Researcher: The target is the energy transducer TonB from Prosthecochloris, possibly a single domain of it: MEHQKYYPRMAKRLSHEGVVHLKLVIAANGSIAELKLLMSSGYSSLDNAALEAVKKAAPFPDPQGYDRKDIALTIPLSYSLY

The starting nanobody, numbered sequentially along its chain, is: QVQLQESGGGLVQAGGSLRLSCAASGHTSSIYIVGWFRQAPGKEREFVGAINWRSGRTSYADSVKDRFTISRDNAKNTVYLEMNNLKPEDTAVYYCAAAKLNLPFVTLGILYNYWGQGTQVTVSS

Modeller: All structures and binding changes here are computed predictions, not measurements.

Researcher: What does N52R, in the nanobody's CDR2, do?

Modeller: It outperforms the starting design in silico and becomes the incumbent. Neither Asn52 nor the arginine replacing it holds a consistent contact with the target, so direct contacts don't explain the gain. A long, positive side chain may suit the neighbourhood of the target's acidic Glu2, but that is an inference.

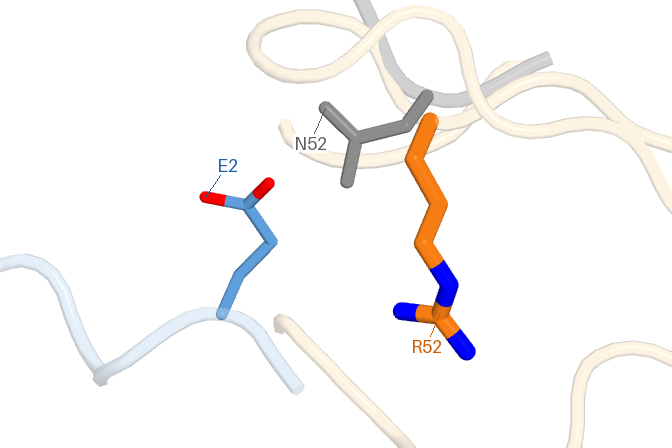
N52R is shown near target Glu2, with the old side chain gray, the new one orange and the target residue blue. Throughout, dashed lines are the polar contacts of just the one model drawn; a bond that most other predictions lack is treated as absent in the text.

Researcher: With Arg52 in place, how does P104S+Y112I in CDR3 fare?

Modeller: Predicted affinity rises, and both mutations are carried forward. Ser104 gives up the proline's contact with target Pro76, while position 112 only grazes the target before and after. Nearby, binder Leu103 now meets target Ile75, and binder Phe105 and Ile110 settle against target Leu73, though Ile110 leaves target Ile26 and Ile71. Removing a rigid proline may let the loop fit this hydrophobic strand differently, but neither mutation can be credited alone.

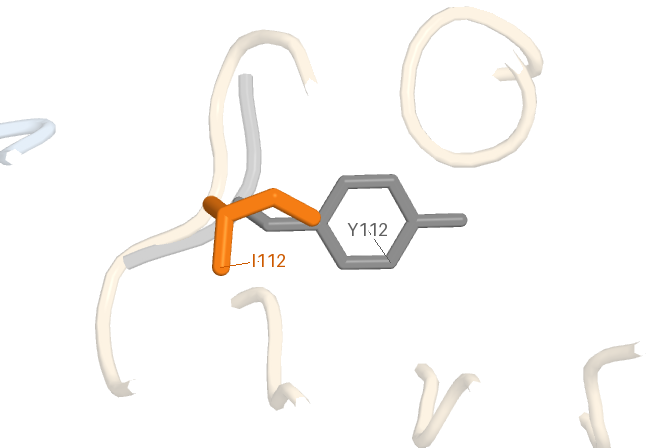
Y112I is shown with no target residue close enough to be drawn.

Researcher: What about R57K+I110F, spanning CDR2 and CDR3?

Modeller: This mutant underperforms the incumbent in silico. Position 57 has no stable target partner with either side chain, and Phe110 lies against target Leu73 as the isoleucine does. Binder Leu103 and Phe105 lose their respective contacts with target Ile75 and Leu73. Gains elsewhere, including a hydrogen bond from binder Ser55 to target Glu2, apparently don't compensate.

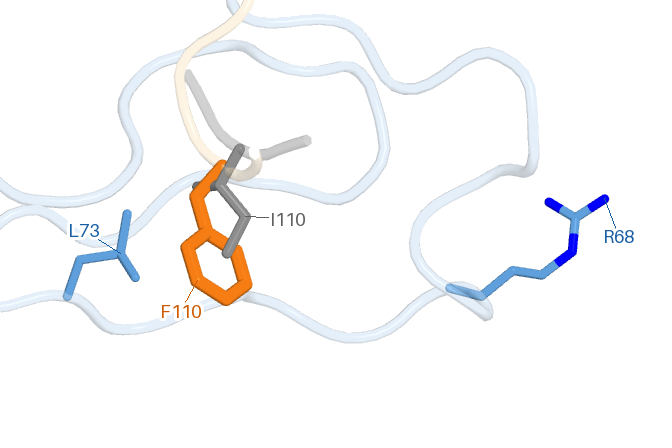
I110F is shown with target Arg68 and Leu73.

Researcher: And I110F by itself?

Modeller: Alone, it is predicted to be damaging. The larger ring reaches target Ile71 as well as Leu73, but binder Phe105 comes away from target Leu73 and Ile75, and binder Leu103 also leaves Ile75. The extra bulk seems to win local contact at its neighbours' expense, so Ile110 stays.

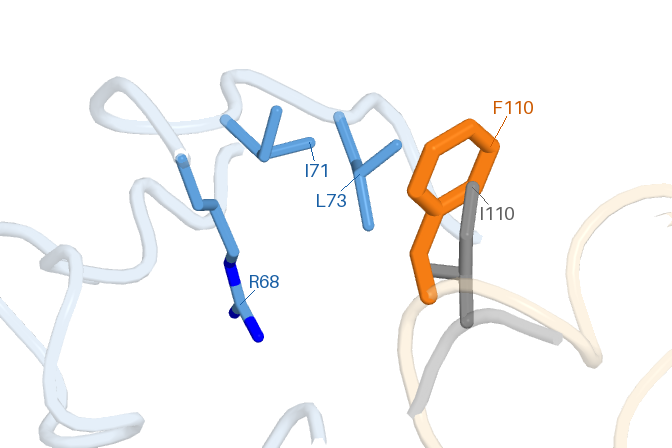
I110F is shown with target Arg68, Ile71 and Leu73.

Researcher: How does Y32H+I110P compare, with one mutation in CDR1 and one in CDR3?

Modeller: Predicted affinity falls. Binder Tyr32 rests against target Lys5 and hydrogen-bonds to its backbone, whereas the histidine sits against target Tyr6. Pro110 contacts target Ile71 and Leu73, but binder Leu103 and Phe105 again lose packing along that strand. Either mutation could be responsible.

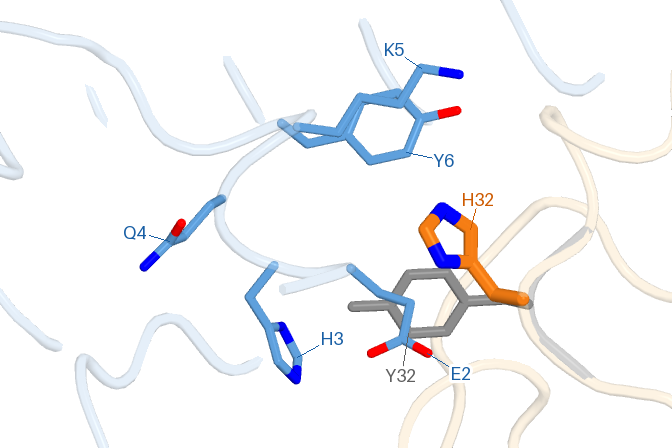
Y32H is shown beside the target stretch from Glu2 to Tyr6.

Researcher: G109A adds a methyl group in CDR3. What follows?

Modeller: Predicted affinity falls sharply. Gly109 just brushes target Asp62, and the alanine has no lasting contact, yet the whole binder shifts. Framework Arg45 loses its salt bridge to target Asp62, and binder Tyr32 loses its hold on target Lys5. Glycine probably allows a backbone shape or a close approach that alanine cannot.

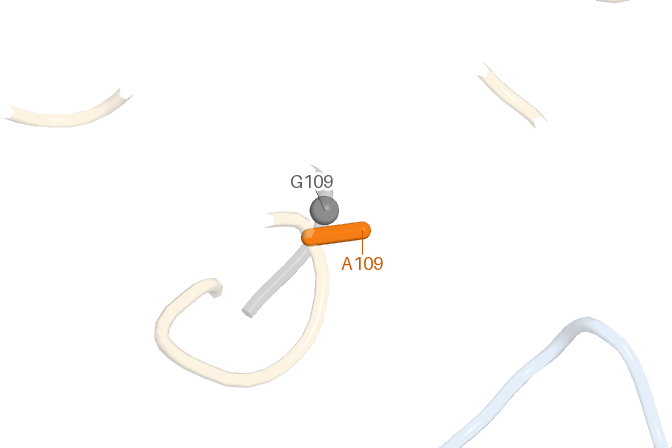
G109A is shown with no target residue within drawing distance.

Researcher: What happens with S55G in CDR2?

Modeller: It underperforms in silico. The serine's glancing contact with target Glu2 disappears, and over in CDR1, Ser29 and Tyr32 lose their hydrogen bonds to target Lys5. A more flexible CDR2 might unsettle how the neighbouring loops meet the target's N-terminal segment, although the link is indirect.

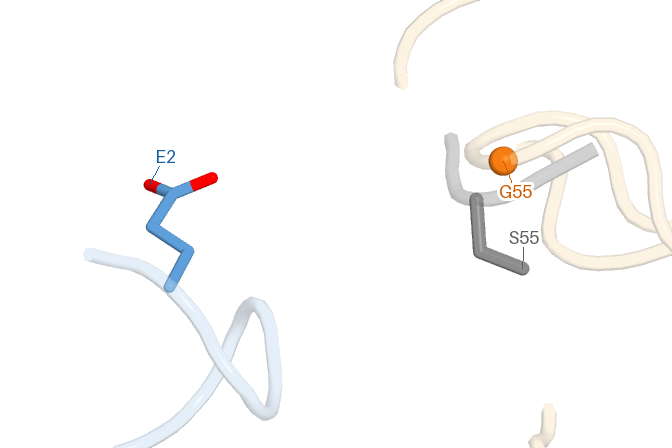
S55G is shown near target Glu2.

Researcher: What is the prediction for Y32D+L111V?

Modeller: The pair is predicted to be severely damaging, and no reliable binding arrangement emerges. In the incumbent, Leu111 of CDR3 nestles among target Ile26, Phe60 and Leu73, while Tyr32 engages target Lys5. Valine may be too short for that hydrophobic patch, and aspartate lacks tyrosine's ring and reach, but their effects can't be separated.

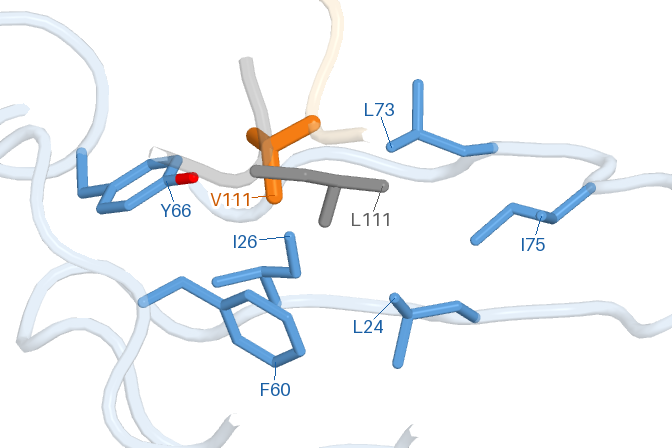
L111V is shown with target residues including Ile26, Phe60 and Leu73.

Researcher: And Y32Q+N102T, in CDR1 and CDR3?

Modeller: It underperforms by a wide margin in silico. Gln32 merely skims target Gln4 and Lys5, without tyrosine's hydrogen bond. Thr102 trades the asparagine's packing against target Glu2 for faint contacts nearby. Binder Phe105 also leaves target Ile75, and binder Leu111 leaves target Ile26, suggesting that the disturbance spreads to the hydrophobic patch.

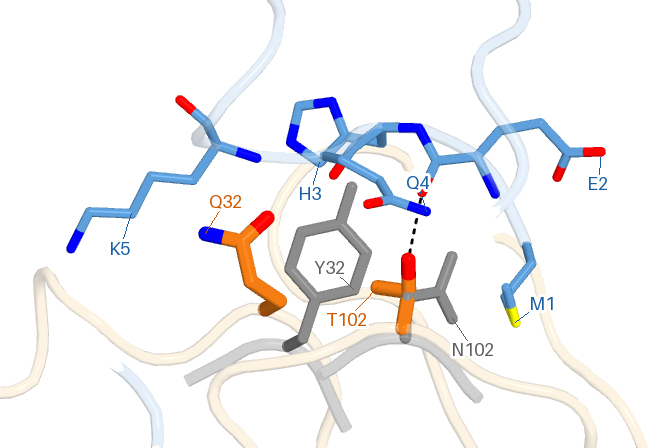
Y32Q+N102T is shown beside the target stretch from Met1 to Lys5.

Researcher: How does R54G+L101Y do?

Modeller: Predicted affinity falls steeply, and the binder can't be placed with confidence. Arg54 in CDR2 has no regular target partner in the incumbent, whereas Leu101 in CDR3 fits against target Ala57 and Phe60. A bulky, polar-tipped tyrosine may suit that surface poorly, though the glycine could also loosen CDR2.

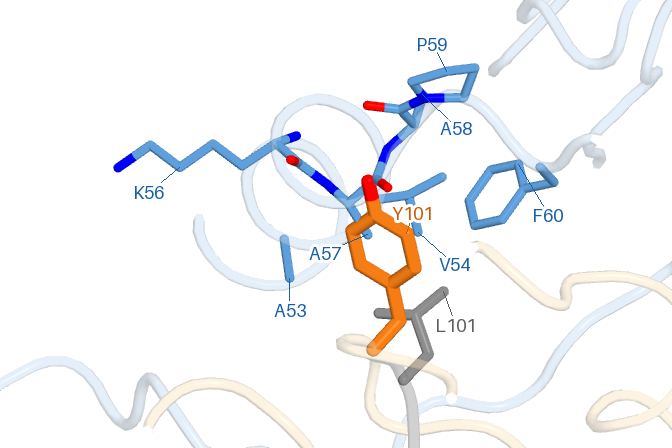
L101Y is laid onto the incumbent's pose, with target residues including Ala53, Val54, Ala57 and Phe60.

Researcher: What about S30D+L101F?

Modeller: That is predicted to be strongly damaging. Position 30 in CDR1 stays at the fringe of target Lys5. Phe101 spreads over target Ala53, Val54, Ala57 and Leu77 but lacks leucine's contact with Phe60, and binder Tyr32 disengages from target Lys5. Both aromatic replacements hint that leucine fits this helix face better, although each comes with another mutation.

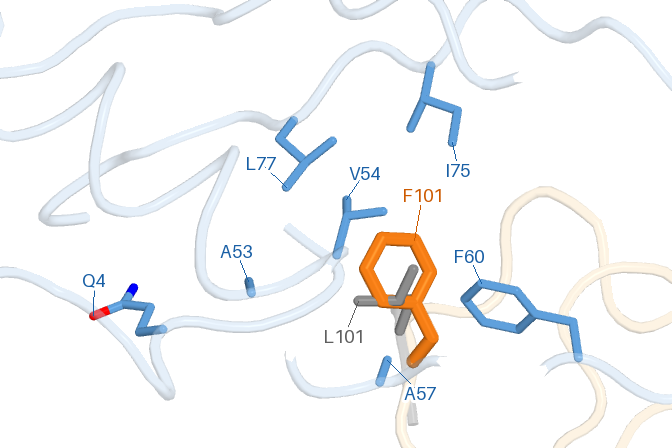
L101F is shown with target residues including Ala53, Val54, Ala57, Phe60 and Leu77.

Researcher: T28I+Y32S puts both mutations in CDR1. What is the result?

Modeller: It is predicted to be advantageous and becomes the incumbent. Position 28 has no persistent target contact before or after, and Ser32 gives up tyrosine's packing and hydrogen bond with target Lys5. The contacts therefore don't explain the gain, and neither mutation is isolated. Tyr32 is evidently dispensable in this combination, which cautions against blaming the earlier losses on its contacts alone.

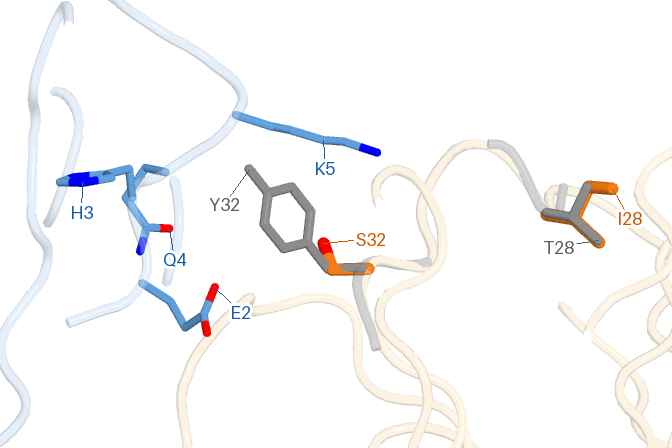
T28I+Y32S is shown with target Glu2, His3, Gln4 and Lys5.

Researcher: From there, what does R52N+F105D do?

Modeller: It underperforms heavily in silico. In this incumbent, Arg52 leans against target Glu2, and Phe105 covers target Leu73 and Ile75. Neither replacement keeps those contacts, and binder Asn102 and Leu103 also detach from target Glu2 and Ile75, respectively. Putting a charged aspartate beside hydrophobic side chains is probably costly, but the mutant also reverses the favorable N52R.

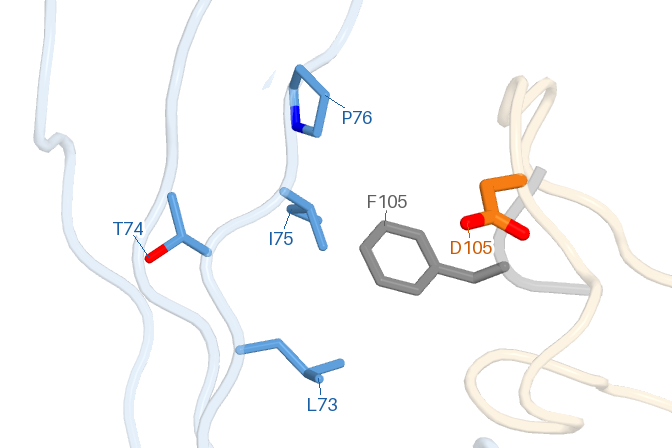
F105D is shown with target Leu73, Thr74, Ile75 and Pro76.

Researcher: How about S29L+S32N in CDR1?

Modeller: Predicted affinity falls. The backbone hydrogen bond between binder Ser29 and target Lys5 is absent with leucine, while position 32 stays unengaged. Side chains influence where a backbone sits, so a change in loop shape is plausible, and either mutation might cause it.

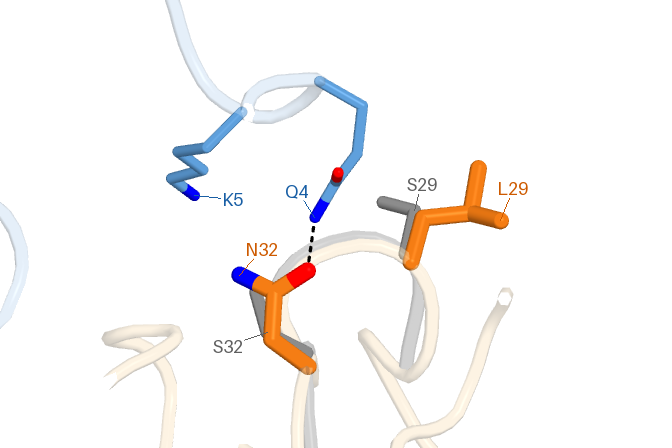
S29L+S32N is shown with target Gln4 and Lys5.

Researcher: What does R57K do without a partner mutation?

Modeller: It is predicted to be damaging. Arg57 forms a salt bridge with target Glu2 in the incumbent, and lysine keeps it. Binder Phe105 loses target Ile75, while binder Leu111 gains it, among other shifts. These contacts give no clear explanation, though arginine's broader charged group may serve better than lysine's amine.

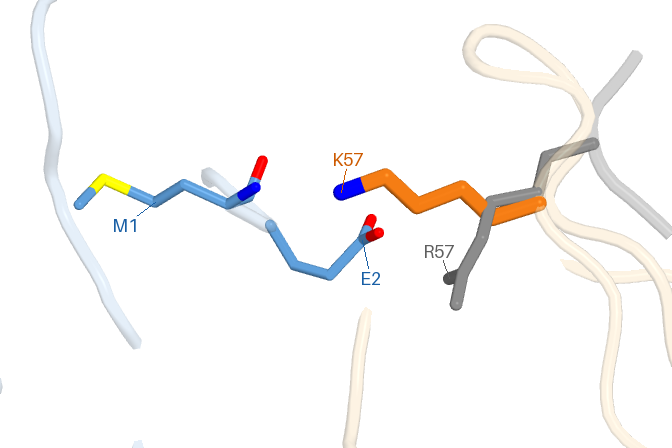
R57K is shown with target Met1 and Glu2.

Researcher: And N102E+L111H, both in CDR3?

Modeller: There is a large fall in predicted affinity, with no trustworthy model of the complex. The incumbent's Asn102 lies against target Glu2, where glutamate could be repelled. Its Leu111 touches target Phe60 and Leu73, which may accommodate a polar histidine poorly. Both explanations are inferred from the old contacts.

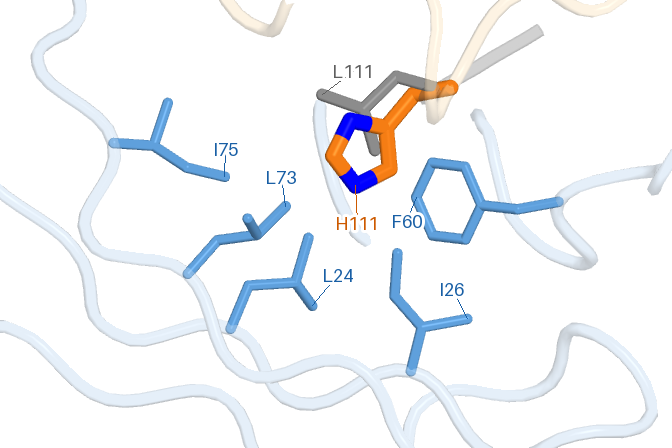
L111H is shown with target Leu24, Ile26, Phe60, Leu73 and Ile75.

Researcher: How does F105Y+I110F compare?

Modeller: It is predicted to be tolerated, about level with the incumbent, which stays. Tyr105 preserves the ring's contacts with target Leu73 and Ile75, and adds packing against Thr74 and a hydrogen bond to its backbone. Phe110 reaches target Ile71 alongside Leu73. Tyrosine might offset a cost of I110F, but that cost comes from an earlier incumbent, so compensation is uncertain.

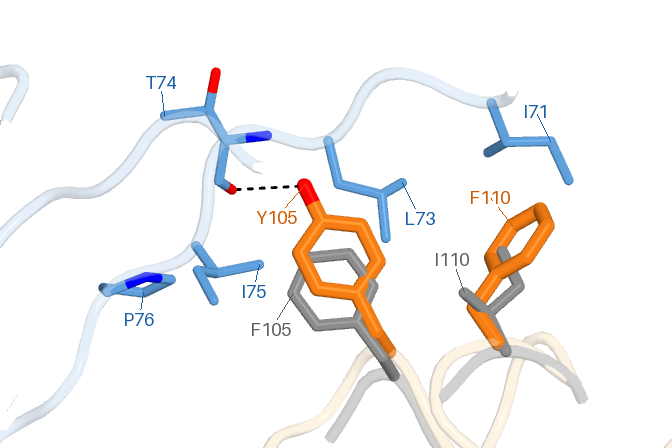
F105Y+I110F is shown with target Ile71, Leu73, Thr74, Ile75 and Pro76.

Researcher: What happens with N102R+N113L in CDR3?

Modeller: The mutant underperforms badly in silico, and its placement on the target is unresolved. The incumbent's Asn113 hydrogen-bonds to the backbone of target Ala57 and Pro59 and rests against Phe60. A leucine side chain cannot make those bonds, and arginine at 102 needs more room than asparagine. Either could contribute.

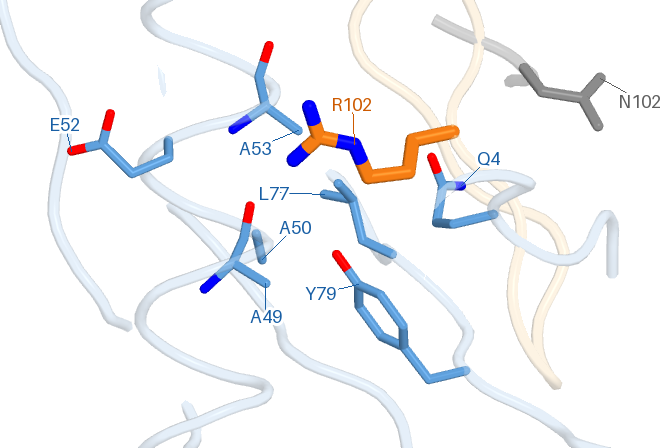
N102R is laid onto the incumbent's pose, with target residues including Gln4, Glu52, Ala53, Leu77 and Tyr79.

Researcher: Which design is best overall?

Modeller: The one carrying T28I+Y32S+N52R+P104S+Y112I. It far outperforms the starting nanobody in silico, with moderate confidence in its predicted interface. Its sequence is: QVQLQESGGGLVQAGGSLRLSCAASGHISSISIVGWFRQAPGKEREFVGAIRWRSGRTSYADSVKDRFTISRDNAKNTVYLEMNNLKPEDTAVYYCAAAKLNLSFVTLGILINYWGQGTQVTVSS

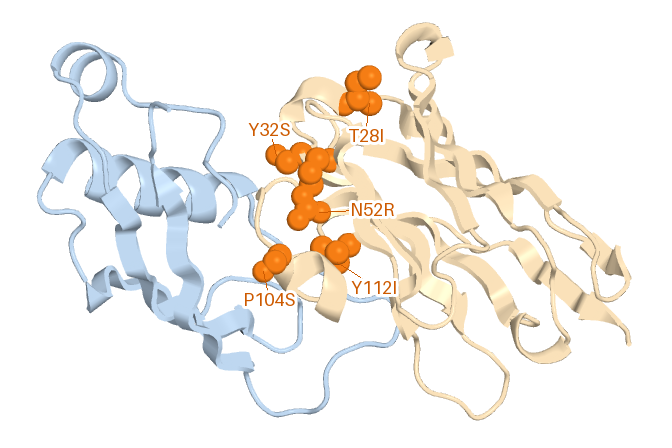
The final complex is shown with the target pale blue, the binder pale orange and the side chains that differ from the start as orange spheres.

Researcher: What does this target want from a binder?

Modeller: The predictions favor a hydrophobic CDR3 face. Binder Leu101 meets target Ala53, Ala57 and Phe60, while binder Leu103, Phe105, Ile110 and Leu111 cover the patch formed by target Phe60, Leu73 and Ile75. Leucine appears to suit 101 and 111, an aromatic ring 105, isoleucine 110 and glycine 109.

Around that face, they favor polar partners. Binder Asn113 and Trp115 bond to the target backbone between Ala57 and Pro61, framework Gln39 and Arg45 engage target Gln64 and Asp62, and binder Ser29 makes a backbone hydrogen bond with target Lys5. Near target Glu2, they favor arginines at 52 and 57, serine at 55 and probably asparagine at 102.

They argue against alanine at 109, glycine at 55, lysine at 57 and phenylalanine alone at 110. Less certainly, because the evidence comes from paired mutations, they discourage aromatics at 101, a charge at 105, shorter or polar residues at 111 and losing the amide at 113.